User: What is the target, and where does the binder sit?

Advisor: The target is MraZ, a bacterial transcriptional regulator. The site combines helices, strands and loops, with hydrophobic side chains among charged and polar ones. All structures and changes in binding described here are predictions rather than measurements.

User: Here is the target: MFMGEYQHTIDSKGRMIVPAKFREGLGEQFVLTRGLDQCLFGYPMSEWKLIEEKLKALPLTKKDARAFTRFFFSGATECELDKQGRINIASPLLNYAKLEKECVVIGVSNRIELWSKEIWEQYVEEQEDSFAEIAENMIGFDI

And here is the starting minibinder, 75 residues long: MTTEQIADLLILYLRRMAEREGRSITINPEAARAGAKELKADRKAREFLMMEVLFDALENDKGHEELKAFAEANQ

Folding the sequences together gives this model.
């Protein structure tokens, strides 16, 4: 179970300290991949295996799953914590999430998420304003 | 996917999002069909909708059951 929000930085070699609170739950090796927003999702290996099993159990055609599989699995990399609690983030993932220096790492139940601090702050601000508008529209909203 | 299939997927997505946020919503079938027509013309938006539904299904048992039922109905 992952929860909380932590601020860390990425060094000049693309390494980032993983919050100490998350290290035991992630294990020494875990999977990092593209998130749906401009962020990265991090999964313990046990959760990653469950995701694979649940995907296989869905009676989807290859056509229906193709874009998801390419997006989610082709970008996935195994990360290894070093003795200082750092991971090296692959360049394609850094580019996807616009991770440069300041990062926010959050816990979201079964996974962690890595965000650019700038993008995270914009996301949070947009949700606050957007939620007010959405709530007003959805309260009477018929779809 | 047909417009009707896209509408069903959009309805599934909206119900799942509302449930996860603890909200009640009423979905108008005609509004869902209108949204599905827009999505049919926008491949990126359709793929994003499917990705959202898949992420929910991979993380939530109820979402998994609902997506499975959708997929079975469209075989």
């Amino acid at each position: 179970m992952f929860m909380g929000e932590y601020q860390h930085t990425i060094d000049s070699k693309g390494r980032m300290i993983v919050p100490a609170k998350f290290r035991e739950g992630l294990g020494e090796q875990f999977v990092l991949t593209r998130g749906l927003d401009q962020c990265l999702f991090g999964y313990p290996m046990s959760e990653w295996k469950l995701i694979e099993e649940k995907l296989k159990a869905l009676p989807l055609t290859k056509k229906d799953a193709r874009a998801f599989t390419r997006f989610f699995f082709s970008g996935a990399t195994e990360c290894e914590l070093d003795k200082q609690g750092r991971i090296n983030i692959a360049s394609p993932l850094l580019n996807y999430a616009k991770l440069e220096k300041e990062c926010v790492v959050i816990g979201v139940s079964n996974r962690i998420e890595l965000w650019s601090k700038e993008i995270w702050e914009q996301y949070v601000e947009e949700q606050e304003d957007s939620f007010a508008e959405i709530a007003e529209n959805m309260i009477g909203f018929d779809i | 996917m047909t417009t009707e299939q896209i509408a069903d997927l959009l309805i599934l997505y909206l119900r799942r999002m509302a449930e996860r946020e603890g909200r009640s919503i009423t979905i108008n079938p005609e509004a869902a069909r209108a949204g599905a027509k827009e999505l049919k013309a926008d491949r990126k938006a359709r793929e994003f909708l499917m990705m959202e539904v898949l992420f929910d299904a991979l993380e939530n048992d109820k979402g998994h059951e609902e997506l499975k039922a959708f997929a079975e109905a469209n075989q």

With that as the first parent, what does arginine in place of Met51 do?

Advisor: Computed binding stays about level, so the parent is kept. Met51, in the binder's third helix, lies against target Leu36 and Phe71. Arginine only grazes Leu36, and binder Phe55 loses contact with target Phe68. The contacts do not explain why these losses are tolerated.

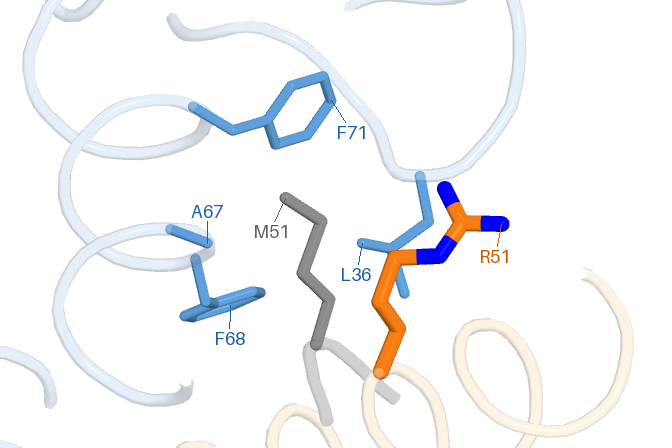
Arginine (orange) in place of Met51 (gray), with target Leu36, Phe68 and Phe71 (blue). Dashes in these pictures mark polar contacts in a single prediction; the text counts only contacts that most of the models share.

User: What about tyrosine in place of Leu58?

Advisor: Computed binding goes down sharply, and leucine stays. From the third helix, it nestles against target Lys54, Leu55 and Phe68. The mutant cannot be placed reliably, but a bulky ring with a hydroxyl probably fits this largely nonpolar space poorly.

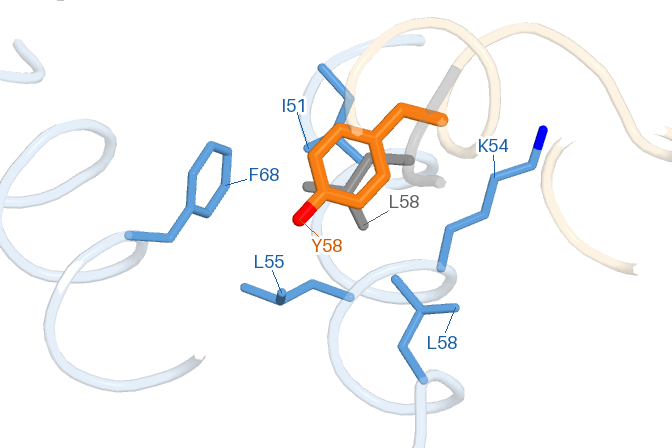
Tyrosine in place of Leu58, with target Lys54, Leu55 and Phe68.

User: And tryptophan in place of Glu59?

Advisor: This mutant comes out behind in the prediction and is dropped. Glu59, also in the third helix, hydrogen-bonds to target Tyr43 and forms a salt bridge with target Arg111. The mutant's arrangement is uncertain, though a large indole seems a poor match for those polar partners.

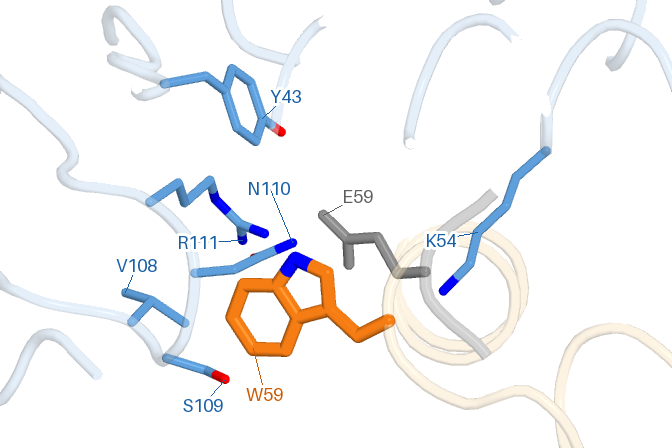
Tryptophan in place of Glu59, with target Tyr43, Asn110 and Arg111.

User: How does glycine in place of His64 fare?

Advisor: It is predicted to impair binding, so it is set aside. His64, in the fourth helix, hydrogen-bonds to the backbone of target Lys54 and rests against that residue and target Leu58. There is no dependable model of the mutant, but glycine has no side chain for either job and may loosen the helix.

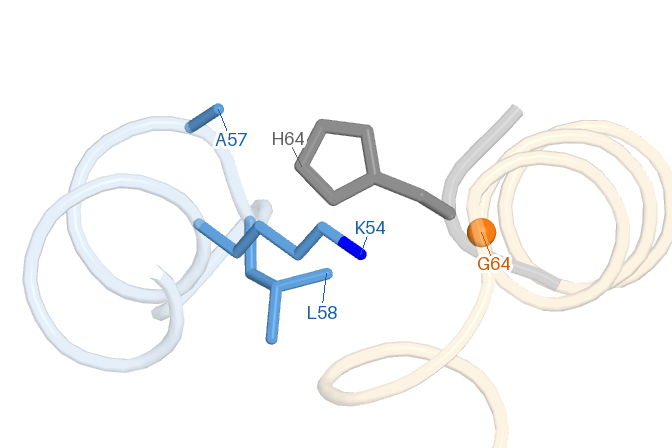
Glycine in place of His64, with target Lys54, Ala57 and Leu58.

User: And leucine in place of His64?

Advisor: The calculation disfavors it too, and histidine remains. Again the bound geometry is unclear. Leucine offers bulk and suits a helix, so the two mutants together suggest that histidine's hydrogen bond or flat shape matters.

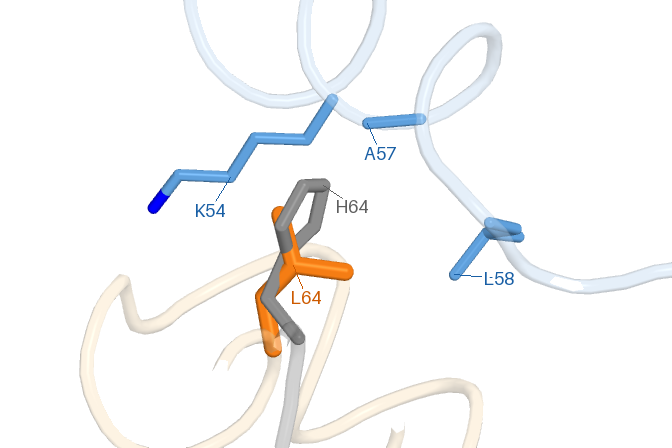
Leucine in place of His64, with target Lys54, Ala57 and Leu58.

User: What happens with phenylalanine in place of Leu14?

Advisor: Predicted binding is essentially unchanged, and the parent stands. Leu14, in the first helix, has no consistent target contact, whereas phenylalanine reaches target Ala135, Met138 and Ile139. Touching more hydrophobic surface does not guarantee a gain.

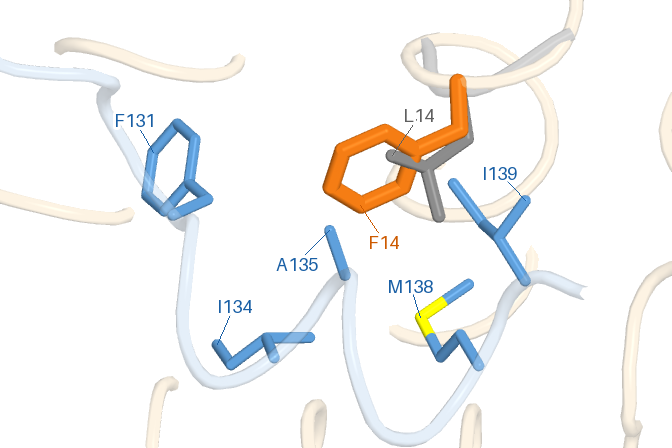
Phenylalanine in place of Leu14, with the old binder overlaid on the new pose beside target Ala135, Met138 and Ile139.

User: What about valine in place of Ala71?

Advisor: It comes out even in the prediction and is not kept. At this fourth-helix position, both side chains touch only target Pro59. Elsewhere, binder Leu14, Ala31 and Glu38 pick up target Ala135, Met138 and Ile134, respectively, without evident benefit.

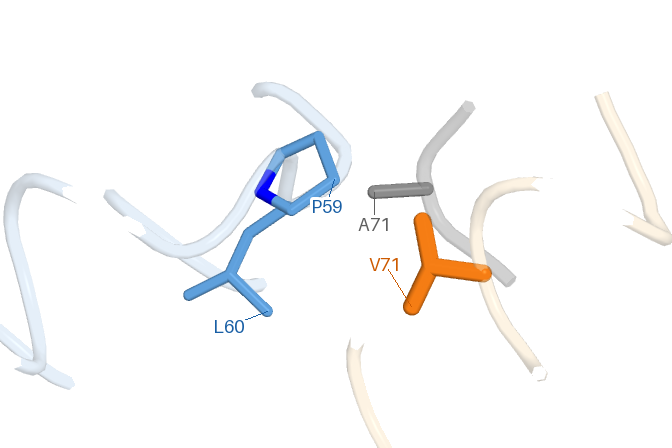
Valine in place of Ala71, with target Pro59 and Leu60.

User: And leucine in place of Ala71?

Advisor: Computed binding goes up, and this mutant becomes the parent. Leucine spans Leu58, Pro59 and Leu60 of a target loop, so its longer reach probably covers nonpolar surface that alanine and valine miss. Binder Leu14 also meets target Ala135, but that happens with valine as well.

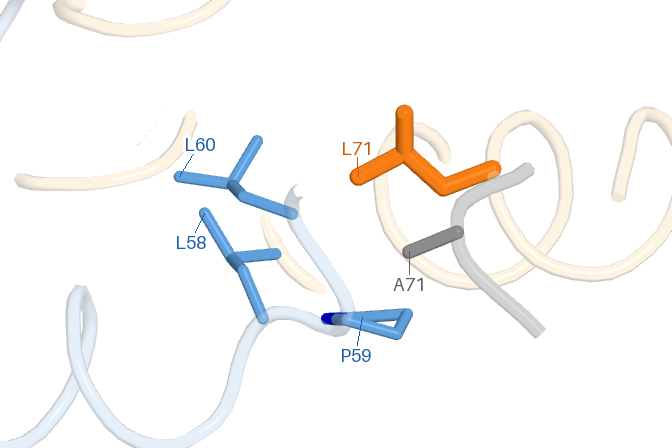
Leucine in place of Ala71, with target Leu58, Pro59 and Leu60.

User: What does valine in place of Ala32 do?

Advisor: The calculation has no real preference, so alanine stays. Either residue, in the second helix, merely brushes target Met138. A new hydrogen bond between the backbones of binder Asn28 and target Met138 brings no apparent advantage.

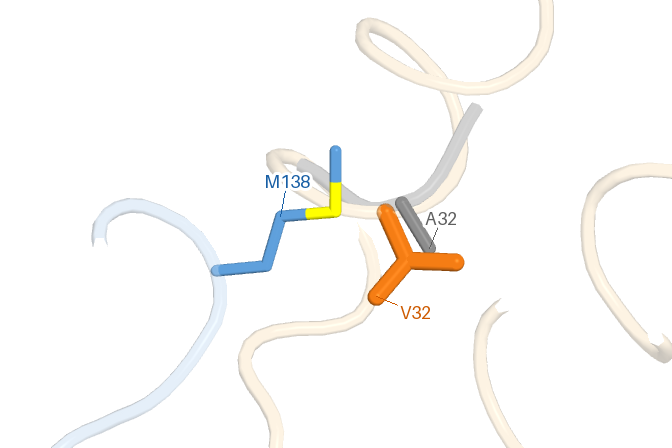
Valine in place of Ala32, with target Met138.

User: How about isoleucine in place of Phe55?

Advisor: This mutant comes out far ahead in the prediction and is the new parent. In the starting design, Phe55 projects from the third helix onto target Leu36, Phe41, Phe68 and Phe72. Isoleucine contacts the first three, and binder Glu59 now leans on target Tyr43. The smaller hydrophobic side chain may let the helix settle more comfortably, though the contacts alone hardly explain so large a gain.

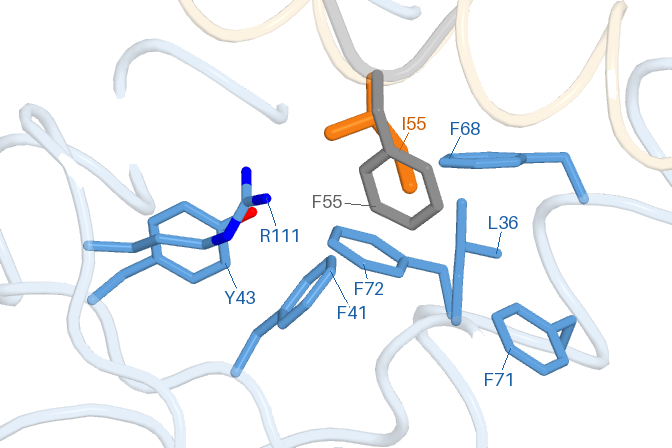
Isoleucine in place of Phe55, with target Leu36, Phe41, Phe68 and Phe72.

User: On this parent, what does valine in place of Ala32 do?

Advisor: Again, computed binding hardly moves, and the substitution is left out. Alanine has no stable target contact here, while valine sits against target Met138. Binder Leu14 also reaches that methionine, and the backbone hydrogen bond from binder Asn28 reappears. Extra contact there seems to count for little.

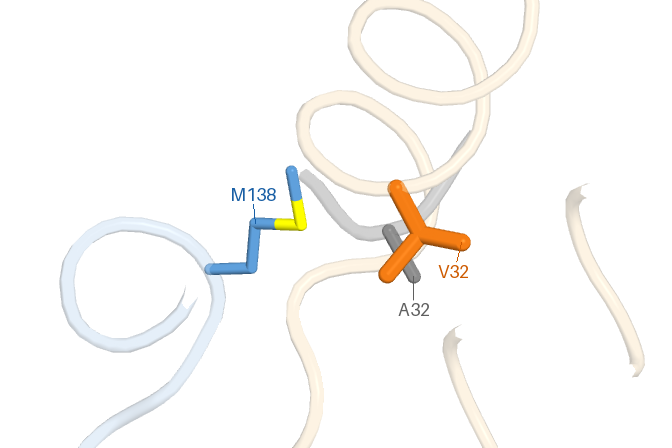
Valine in place of Ala32, beside target Met138.

User: And aspartate in place of Leu71?

Advisor: It is strongly disfavored by the calculation, so leucine is retained. Aspartate keeps target Pro59 and forms a salt bridge with target Lys62, but gives up target Leu58 and Leu60. Neither that bridge nor a new contact between binder Leu58 and target Phe72 appears to make up for the lost hydrophobic cover.

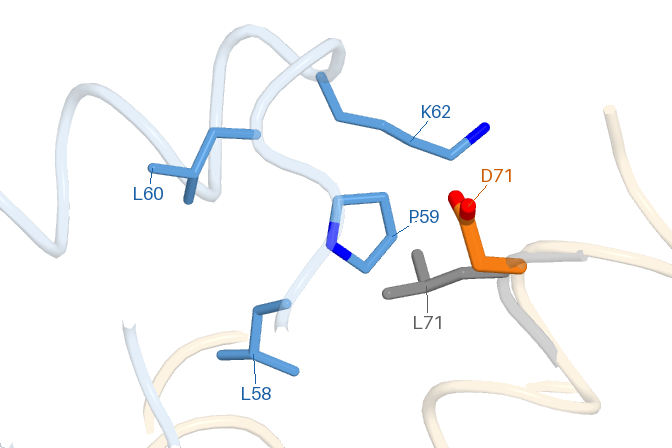
Aspartate in place of Leu71, with target Leu58, Pro59, Leu60 and Lys62.

User: What about arginine in place of Phe48?

Advisor: It is predicted to improve binding and is carried forward. Phe48, in the third helix, touches target Leu36, Asp37 and Phe131. Arginine still lies along Leu36 and Phe131 while forming a salt bridge with Asp37, plausibly a better match for this partly oily, partly acidic patch. Elsewhere, binder Tyr13 gains a hydrogen bond to the backbone of target Ala132, and binder Leu39 and Glu52 meet target Met138 and Phe131, respectively. Binder Lys68 loses touch with target Pro59.

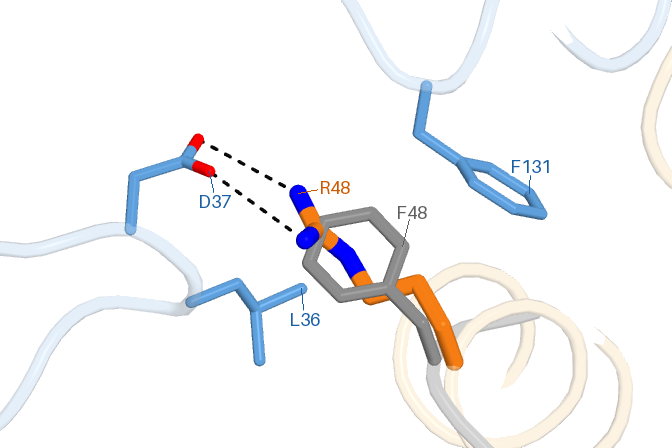
Arginine in place of Phe48, with target Leu36, Asp37 and Phe131.

User: How does tryptophan in place of Arg43 fare?

Advisor: The prediction is roughly a tie, leaving the parent in place. Arg43, in the third helix, sits near the similarly charged target Lys63. Tryptophan removes that pairing but finds no lasting contact, which suggests that any repulsion is mild.

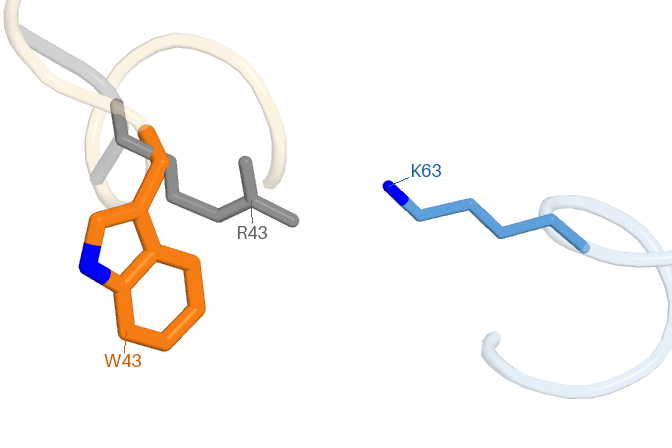
Tryptophan in place of Arg43, with target Lys63.

User: And glutamine in place of Glu59?

Advisor: Computed binding holds steady, and glutamate stays. Glutamine preserves the hydrogen bond and packing with target Tyr43, and its backbone still bonds to target Asn110, although it no longer presses against that residue. The salt bridge with target Arg111 becomes a hydrogen bond. Taken with the tryptophan mutant, this suggests that size and hydrogen bonding matter more here than charge.

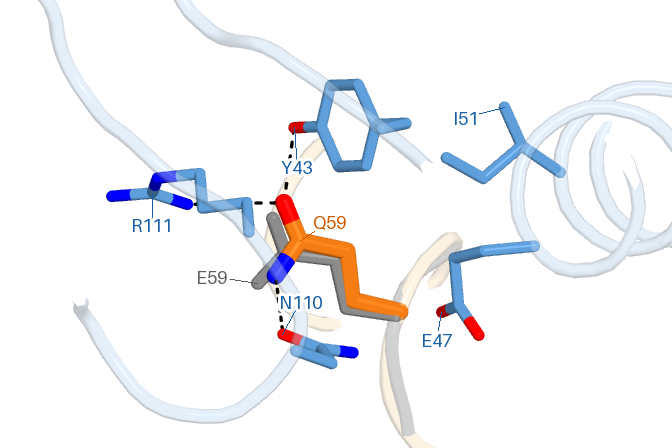
Glutamine in place of Glu59, with target Tyr43, Asn110 and Arg111.

User: What does valine in place of Ile25 do?

Advisor: It makes no appreciable difference to predicted binding and is not adopted. Ile25, in a binder loop, touches target Ile143, while valine touches target Phe141 instead. One hydrophobic contact near the end of the target chain apparently serves as well as the other.

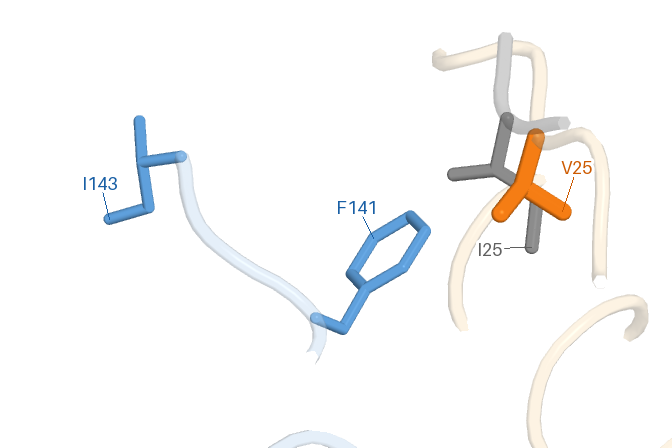
Valine in place of Ile25, with target Phe141 and Ile143.

User: Which design is best overall?

Advisor: The best combines arginine in place of Phe48, isoleucine in place of Phe55 and leucine in place of Ala71. It comes out far ahead of the start in the prediction, with a confidently modelled interface.

Its sequence is: MTTEQIADLLILYLRRMAEREGRSITINPEAARAGAKELKADRKARERLMMEVLIDALENDKGHEELKAFLEANQ

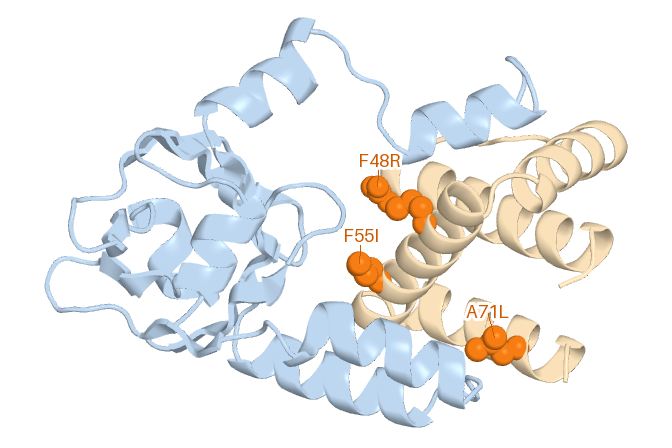
The whole final complex, with the target pale blue, the binder pale orange and side chains that differ from the start as orange spheres.

User: So what does this target want from a binder?

Advisor: The predictions favor well-sized aliphatic side chains on the binder's third and fourth helices. That means isoleucine at 55 against target Leu36 and the nearby phenylalanines, leucine at 58 against target Leu55 and Phe68, and leucine at 71 across the loop around target Pro59.

Around these, they favor matched polar groups: arginine at 48 for target Asp37, glutamate or glutamine at 59 for target Tyr43 and Arg111, and histidine at 64 for the backbone of target Lys54.

They argue most strongly against phenylalanine at binder position 55, tyrosine at 58 and aspartate at 71, and also against tryptophan at 59 and glycine or leucine at 64. Larger side chains at 14 or 32, reaching toward target Met138, offer little predicted return.